# Side-chain swaps in a nanobody against a phage protein

The target, a phage protein or one domain of it: MKQQPLSSACNYGEACELLRSGYVKHVRLSWNVGSDEFFRIASDWCDAGAKIKKDGDNFIISLKGFPVPRQQ

The starting nanobody, numbered sequentially like the target: QVQLQESGGGLVQAGGSLRLSCAVSGSFDLILFLDWYRQAPGKQRELVASLNFAGRTNYADSVKGRFTITRDNAKNTVYLQMNSLKPEDTAVYYCHAIGYIDEDTGTVGQYWGQGTQVTVSS

The two are predicted to dock like this:
């Protein structure tokens, strides 16, 4: 079974499903994440060691032990 | 490291306009969101307008079409233009920011201004 390096989600529920699936290490948050929502996402995941970085106009959340993908 | 100072509040007649300013000191390029909140007496603080690092905006339904959030990077200032004001817009307005404390670790923090009073009389 292959792990995908990056998947895209259109809402937080989909992002959580992907992150909890065990098959995806990086999820692009491909919607207009609001300020309140961003702080909740950071609280939900960054305490467990995930990182949230900018990627173009959006964010990528990356699970602990996996570096954020670079756009080269 | 980020400090926020609001100005531009005051008393205005219903139907009038005000422009709030928030001076941002510190690392402006680490900011992810710049927001305006408001709190009326006896009510919970609510998000009014938000501007993210990419320039995308969000507004509360109650202010859509009347309020506009903008920024001026040369002046390190964010604005809230408030048109067609109603008595129910009366509140203390707060500037708010979310930004990286440490971009390498992804650690974020939030910052609040002290607030500026807006009073709309009928």
């Amino acid at each position: 079974m292959k792990q995908q390096p990056l998947s895209s989600a259109c809402n937080y529920g989909e992002a959580c499903e992907l992150l909890r699936s065990g098959y995806v290490k990086h999820v692009r948050l491909s919607w207009n994440v609001g300020s309140d929502e961003f702080f909740r996402i950071a609280s939900d995941w960054c305490d467990a060691g995930a990182k949230i970085k900018k990627d173009g106009d959006n964010f990528i959340i990356s699970l602990k032990g996996f570096p954020v993908p670079r756009q080269q | 490291q980020v400090q926020l100072q609001e100005s531009g509040g005051g008393l205005v007649q219903a139907g009038g306009s005000l422009r709030l300013s928030c001076a941002v000191s510190g690392s402006f390029d680490l900011i992810l969101f710049l927001d305006w909140y408001r709190q009326a007496p006896g009510k919970q603080r609510e998000l009014v307008a938000s501007l993210n690092f990419a320039g995308r905006t969000n507004y509360a339904d109650s202010v859509k079409g009347r309020f506009t959030i903008t920024r001026d990077n040369a002046k390190n200032t964010v604005y809230l233009q408030m048109n067609s004001l109603k008595p129910e817009d009366t509140a203390v307005y707060y500037c708010h920011a979310i930004g990286y404390i440490d971009e390498d670790t992804g650690t974020v923090g939030q910052y609040w201004g002290q607030g500026t009073q807006v009073t709309v009389s009928s």

All structures and binding effects here are computed predictions, and none has been measured.

1. The first mutant is R56S/V108T. The nanobody's Arg56, in CDR2, rests against target Asn32, and its Val108, in CDR3, against target Phe38. Predicted affinity falls, and no reliable binding mode emerges. Serine may be too short to reach Asn32, or threonine too polar beside an aromatic ring, but the effects cannot be separated.

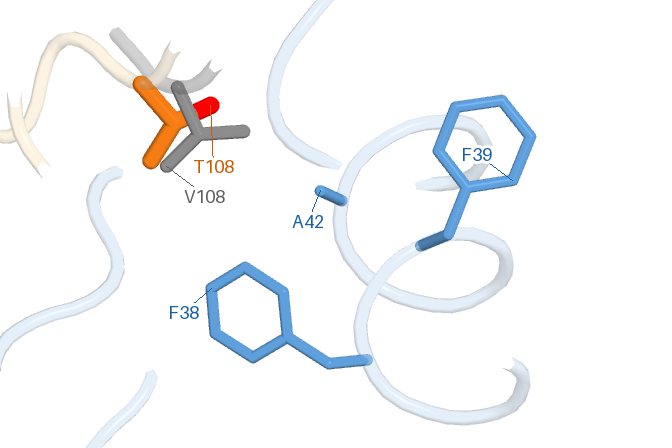
V108T near target Phe38, Phe39 and Ala42, with the old side chain gray, the new one orange and the target blue. Dashes in these pictures mark polar contacts in a single prediction; only those that persist from model to model count as bonds in the text.

2. I98V shortens a CDR3 side chain that lies across Ser35, Phe38 and Phe39 of a target helix. The modelled interface deteriorates. Val98 reaches only Phe38, so the missing methyl group probably costs some hydrophobic coverage. The starting design remains the current lead.

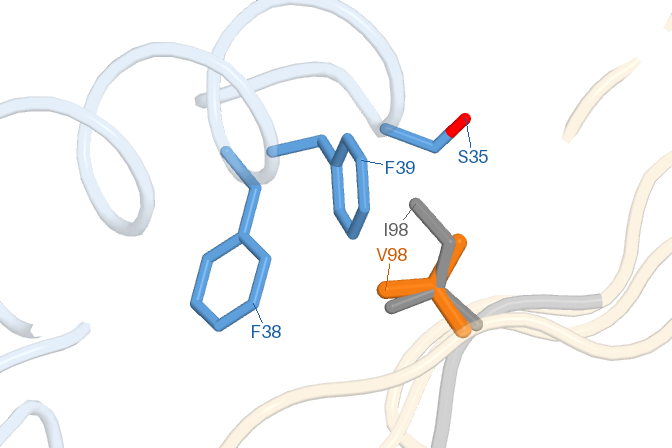
I98V with target Ser35, Phe38 and Phe39.

3. F33G removes a CDR1 ring that sits against the target's Gly34, Ser35, Phe38 and Phe59. Predicted affinity is far lower, and the complex cannot be placed with confidence. Glycine presumably leaves a cavity where the ring bridged the target's helix and strand.

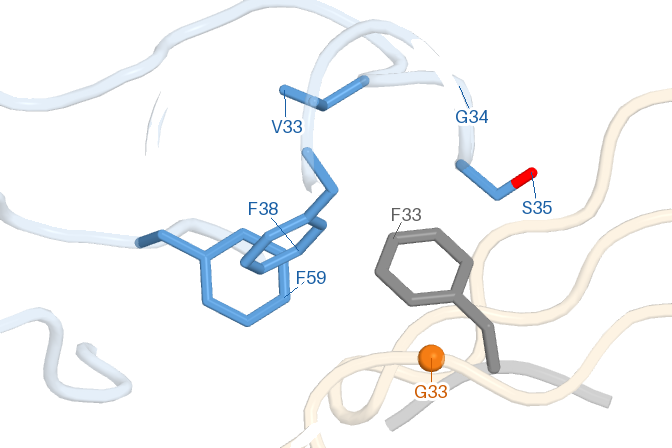
F33G with target Val33, Gly34, Ser35, Phe38 and Phe59.

4. F53G makes the same swap in CDR2, where the ring meets target Lys54, Asp57 and Phe59. The modelled interface deteriorates sharply, leaving no dependable pose. A phenyl ring can cover both the aliphatic stem of a lysine and another aromatic, and glycine offers nothing in its place.

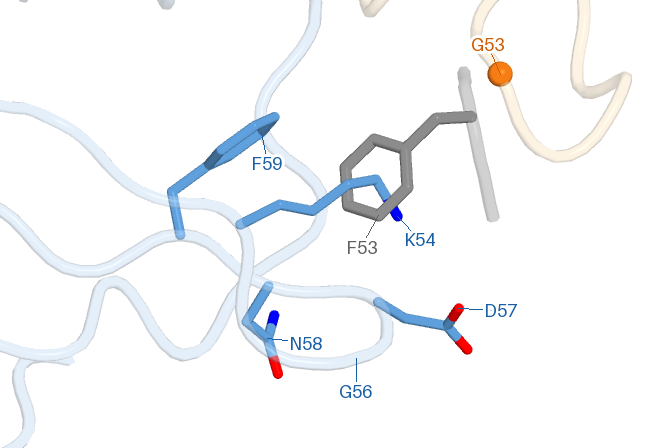
F53G with target Lys54, Asp57 and Phe59.

5. F53I/A54G puts a branched aliphatic residue in place of that ring and removes the neighbouring methyl group, which touches target Asp57. Predicted affinity drops steeply, and the docking is uncertain. Isoleucine may fit poorly where a flat ring lay, though the glycine could also loosen CDR2.

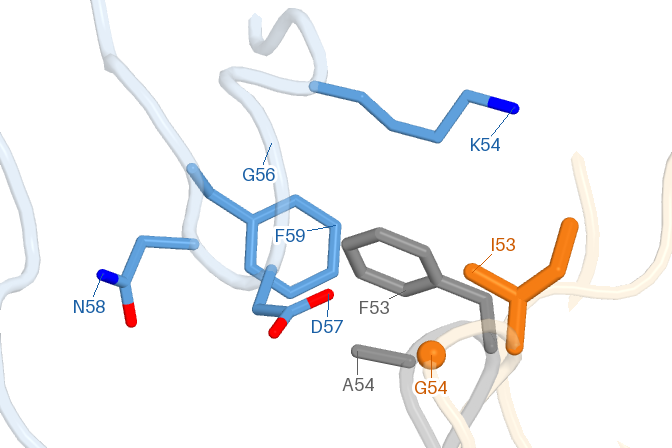
F53I/A54G with target Lys54, Asp57 and Phe59.

6. V108H sets an imidazole where the CDR3 valine touches target Phe38. Predicted affinity is essentially unchanged. His108 contacts Phe38 and Ala42, while the nanobody's Arg56 gains a hydrogen bond to target Asn58 and its Tyr100 one to the backbone of target Lys54. There seems to be room for a ring, but the extra contacts bring no net benefit, and valine stays.

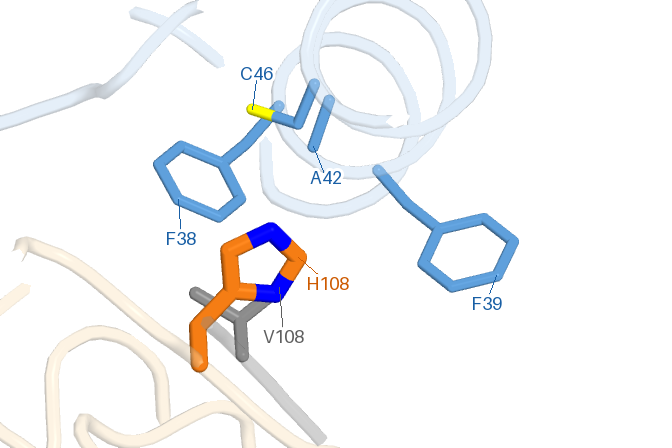
V108H with target Phe38, Phe39, Ala42 and Cys46.

7. F53G/R56N alters CDR2 at the ring beside target Lys54, Asp57 and Phe59 and at the arginine beside target Asn32. The modelled interface deteriorates badly and has no well-defined arrangement. F53G alone does the same, so we learn only that Asn56 does not compensate.

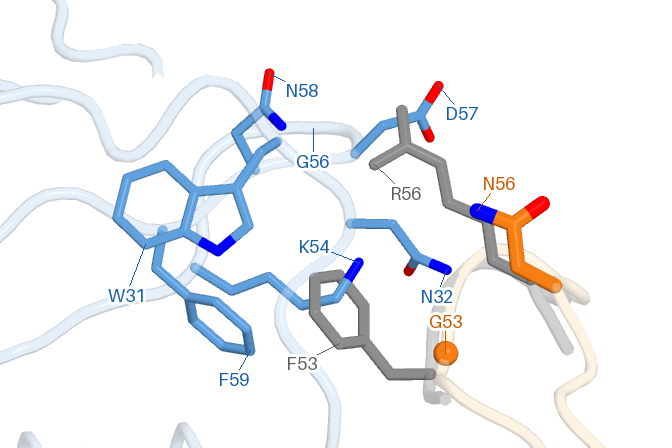
F53G/R56N with target Asn32, Lys54, Asp57 and Phe59.

8. I98V/T105M combines two CDR3 swaps, at the isoleucine on target Ser35, Phe38 and Phe39 and at a threonine that only grazes target Lys51. Predicted affinity rises, and this mutant becomes the current lead. Met105 lies along target Lys53, Val98 touches both phenylalanines, and the nanobody's Val108 now also reaches target Ala42. Since I98V alone is unfavorable, the gain probably comes from methionine, whose long, flexible chain suits a lysine stem and may help seat the loop.

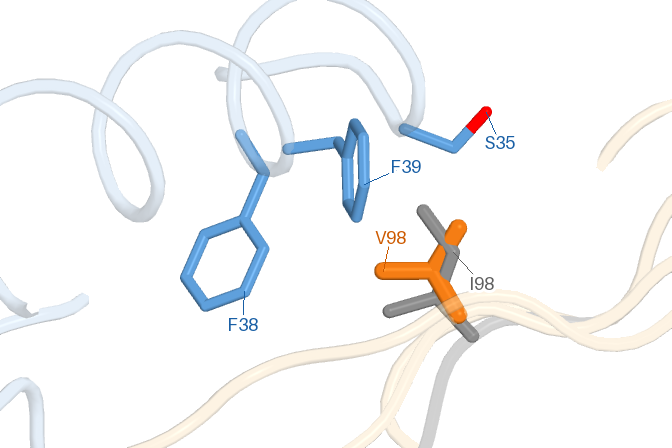
I98V with target Ser35, Phe38 and Phe39.

9. V108S replaces the valine now resting on target Phe38 and Ala42 with a small polar residue. Predicted affinity is much lower, with no convincing pose. Given that histidine was tolerated earlier, the position seems to need enough bulk to cover this nonpolar patch, even if the side chain is partly polar.

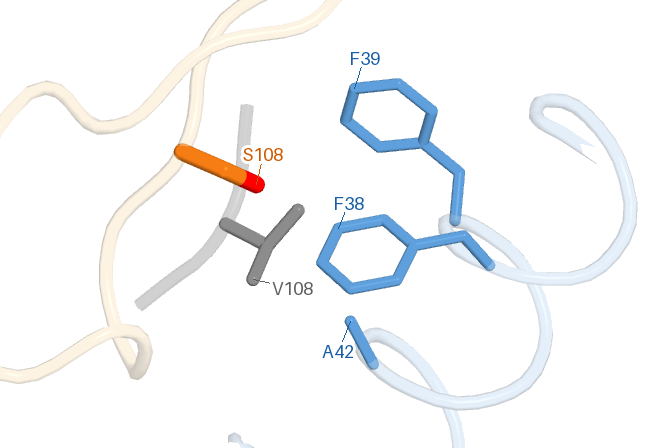
V108S with target Phe38, Phe39 and Ala42.

10. D104I exchanges a CDR3 aspartate, only marginally in contact with target Lys51, for a hydrophobe. The modelled interface deteriorates greatly, and the nanobody's placement becomes unreliable. So slight a contact does not explain this. Aspartate may support the loop's turn or complement the nearby lysines' charge.

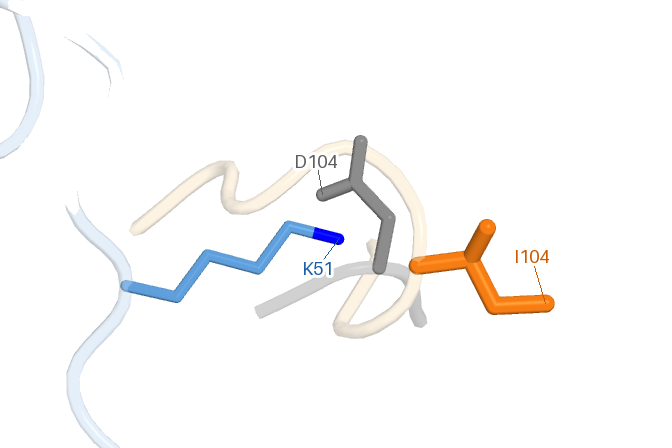
D104I with target Lys51.

11. S50N/Q110E enlarges a CDR2 serine that brushes target Ser35 and puts a charge on the CDR3 glutamine lying against target Phe39. Predicted affinity falls a long way, and no trustworthy complex results. Asparagine could crowd the start of the helix, or a carboxylate could be costly to bury against the ring, and either might be responsible.

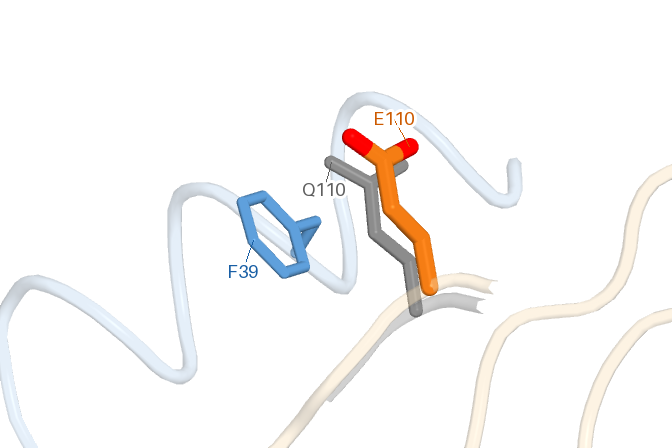
Q110E with target Phe39.

12. F53L tries leucine alone in place of the CDR2 ring on target Lys54, Asp57 and Phe59. Predicted affinity is far lower, and the binding mode is unresolved. Leucine keeps the hydrophobicity, which suggests that the site depends on the size or flat face of phenylalanine.

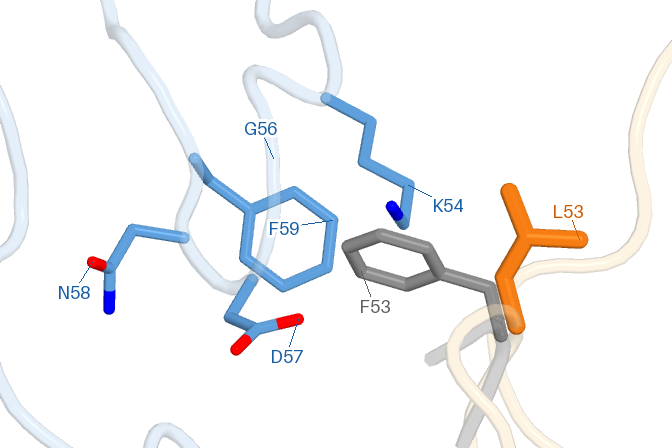
F53L with target Lys54, Asp57 and Phe59.

13. I101L/M105S changes a CDR3 isoleucine with no persistent target contact, along with the methionine on target Lys53. The modelled interface deteriorates markedly. Leu101 stays clear of the target, Ser105 merely skims Lys51, and Val98 loses target Phe39, although the nanobody's Leu30 picks up target Lys54. Shortening residue 105 is a plausible cause, but Leu101 could also reshape the loop.

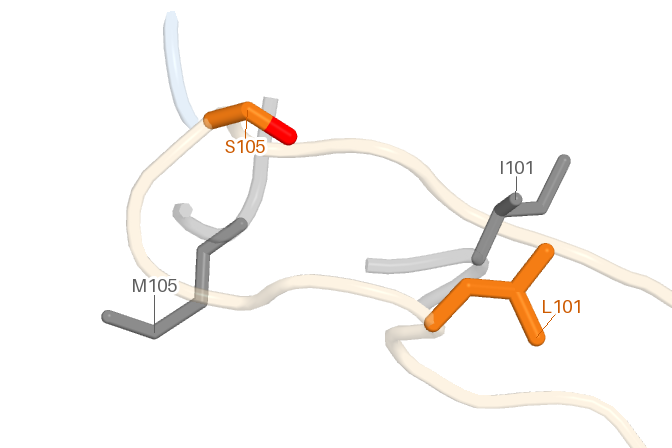
I101L/M105S, with the old binder laid onto the new pose and no target residue close enough to draw.

14. T107S removes a methyl group from a CDR3 residue that has no steady contact with the target. The modelled interface improves, making this the current lead. Ser107 makes no lasting contact either, so the contacts give no explanation; an effect on loop conformation is possible.

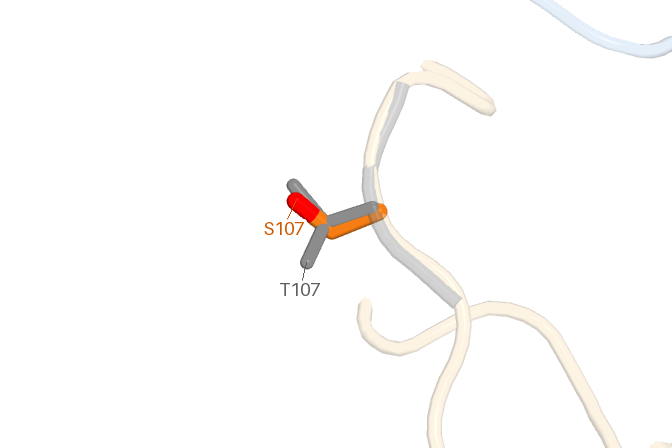
T107S, with no target residue close enough to draw.

15. Next is F33Y/M105E. In the current lead, Phe33 contacts target Val33, Gly34, Ser35, Phe38 and Phe59, while Met105 lies on target Lys53 and forms a main-chain hydrogen bond with target Ile52. Predicted affinity is higher, and both swaps are carried forward. Tyr33 keeps the ring's contacts from Gly34 to Phe59 and hydrogen-bonds to the backbone of Val33. Glu105 preserves the methionine's interactions, though framework Tyr37 loses its hydrogen bond to target Asp36. The new hydroxyl and a negative charge near lysine could each help, but neither is tested alone.

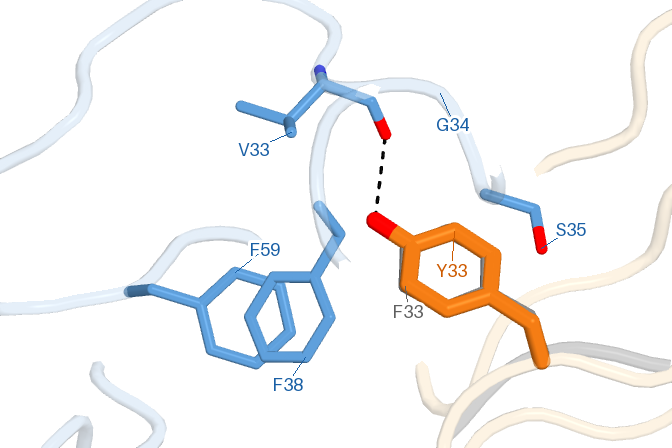
F33Y with target Val33, Gly34, Ser35, Phe38 and Phe59.

16. Y33L replaces the tyrosine that bonds to the target's Val33 backbone and covers Gly34, Ser35, Phe38 and Phe59. Predicted affinity falls sharply, without a credible pose. Phenylalanine also lacks the hydroxyl yet is accommodated, so losing the aromatic ring is the likelier problem.

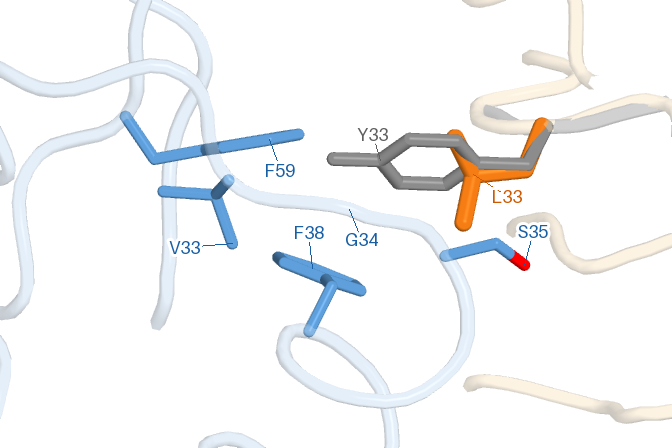
Y33L laid onto the earlier design's pose, with target Val33, Gly34, Ser35, Phe38 and Phe59.

17. F53N/G106R puts an amide in place of the CDR2 ring on target Lys54, Asp57 and Phe59, and arginine at a CDR3 glycine that lightly touches target Cys46, Ala50 and Lys51. The modelled interface deteriorates severely, and its geometry is uncertain. Losing the ring could be enough, judging by the other swaps there, although arginine may also clash or repel Lys51.

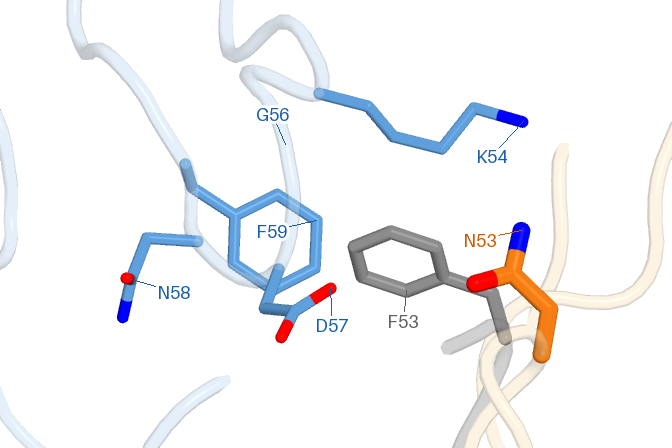
F53N laid onto the earlier design's pose, with target Lys54, Asp57 and Phe59.

The best design is mutant 15, which carries F33Y/I98V/T105E/T107S and has a confidently modelled interface and far higher predicted affinity than the start: QVQLQESGGGLVQAGGSLRLSCAVSGSFDLILYLDWYRQAPGKQRELVASLNFAGRTNYADSVKGRFTITRDNAKNTVYLQMNSLKPEDTAVYYCHAVGYIDEDEGSVGQYWGQGTQVTVSS

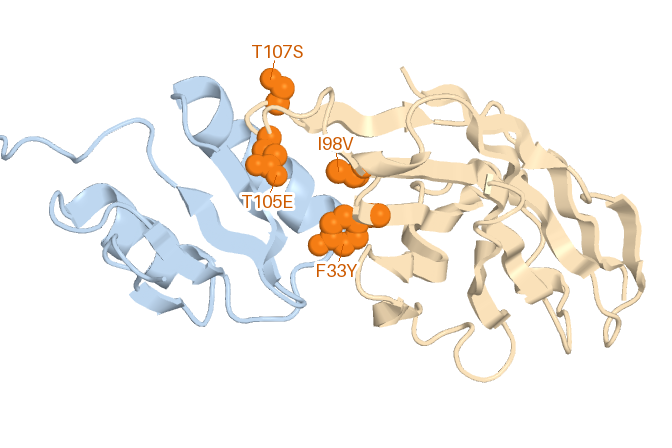
The final complex, with the target pale blue, the nanobody pale orange and side chains that differ from the start as orange spheres.

For this target, the predictions favor a binder that covers the aromatic patch of Phe38, Phe39 and Phe59. Nanobody positions 33 and 53 appear to need rings: tyrosine or phenylalanine at 33, where tyrosine also bonds to the target backbone, and phenylalanine at 53. Leu32, Val98, Val108 and Gln110 complete the cover, and position 108 tolerates histidine. Around the patch, the nanobody's Asp35 hydrogen-bonds to target Ser35, and its Arg56 and Asn58 to target Asn32.

Along the target's strand, the models favor hydrogen bonds from nanobody residues 100 and 105 to the Ile52 backbone, with a long side chain at 105, methionine or glutamate, lying against target Lys53. They also prefer Asp104 to isoleucine and Ser107 to threonine, although these residues make little or no contact. The changes to avoid are small or aliphatic replacements for either ring, serine at 108 and, less certainly, a short side chain at 105.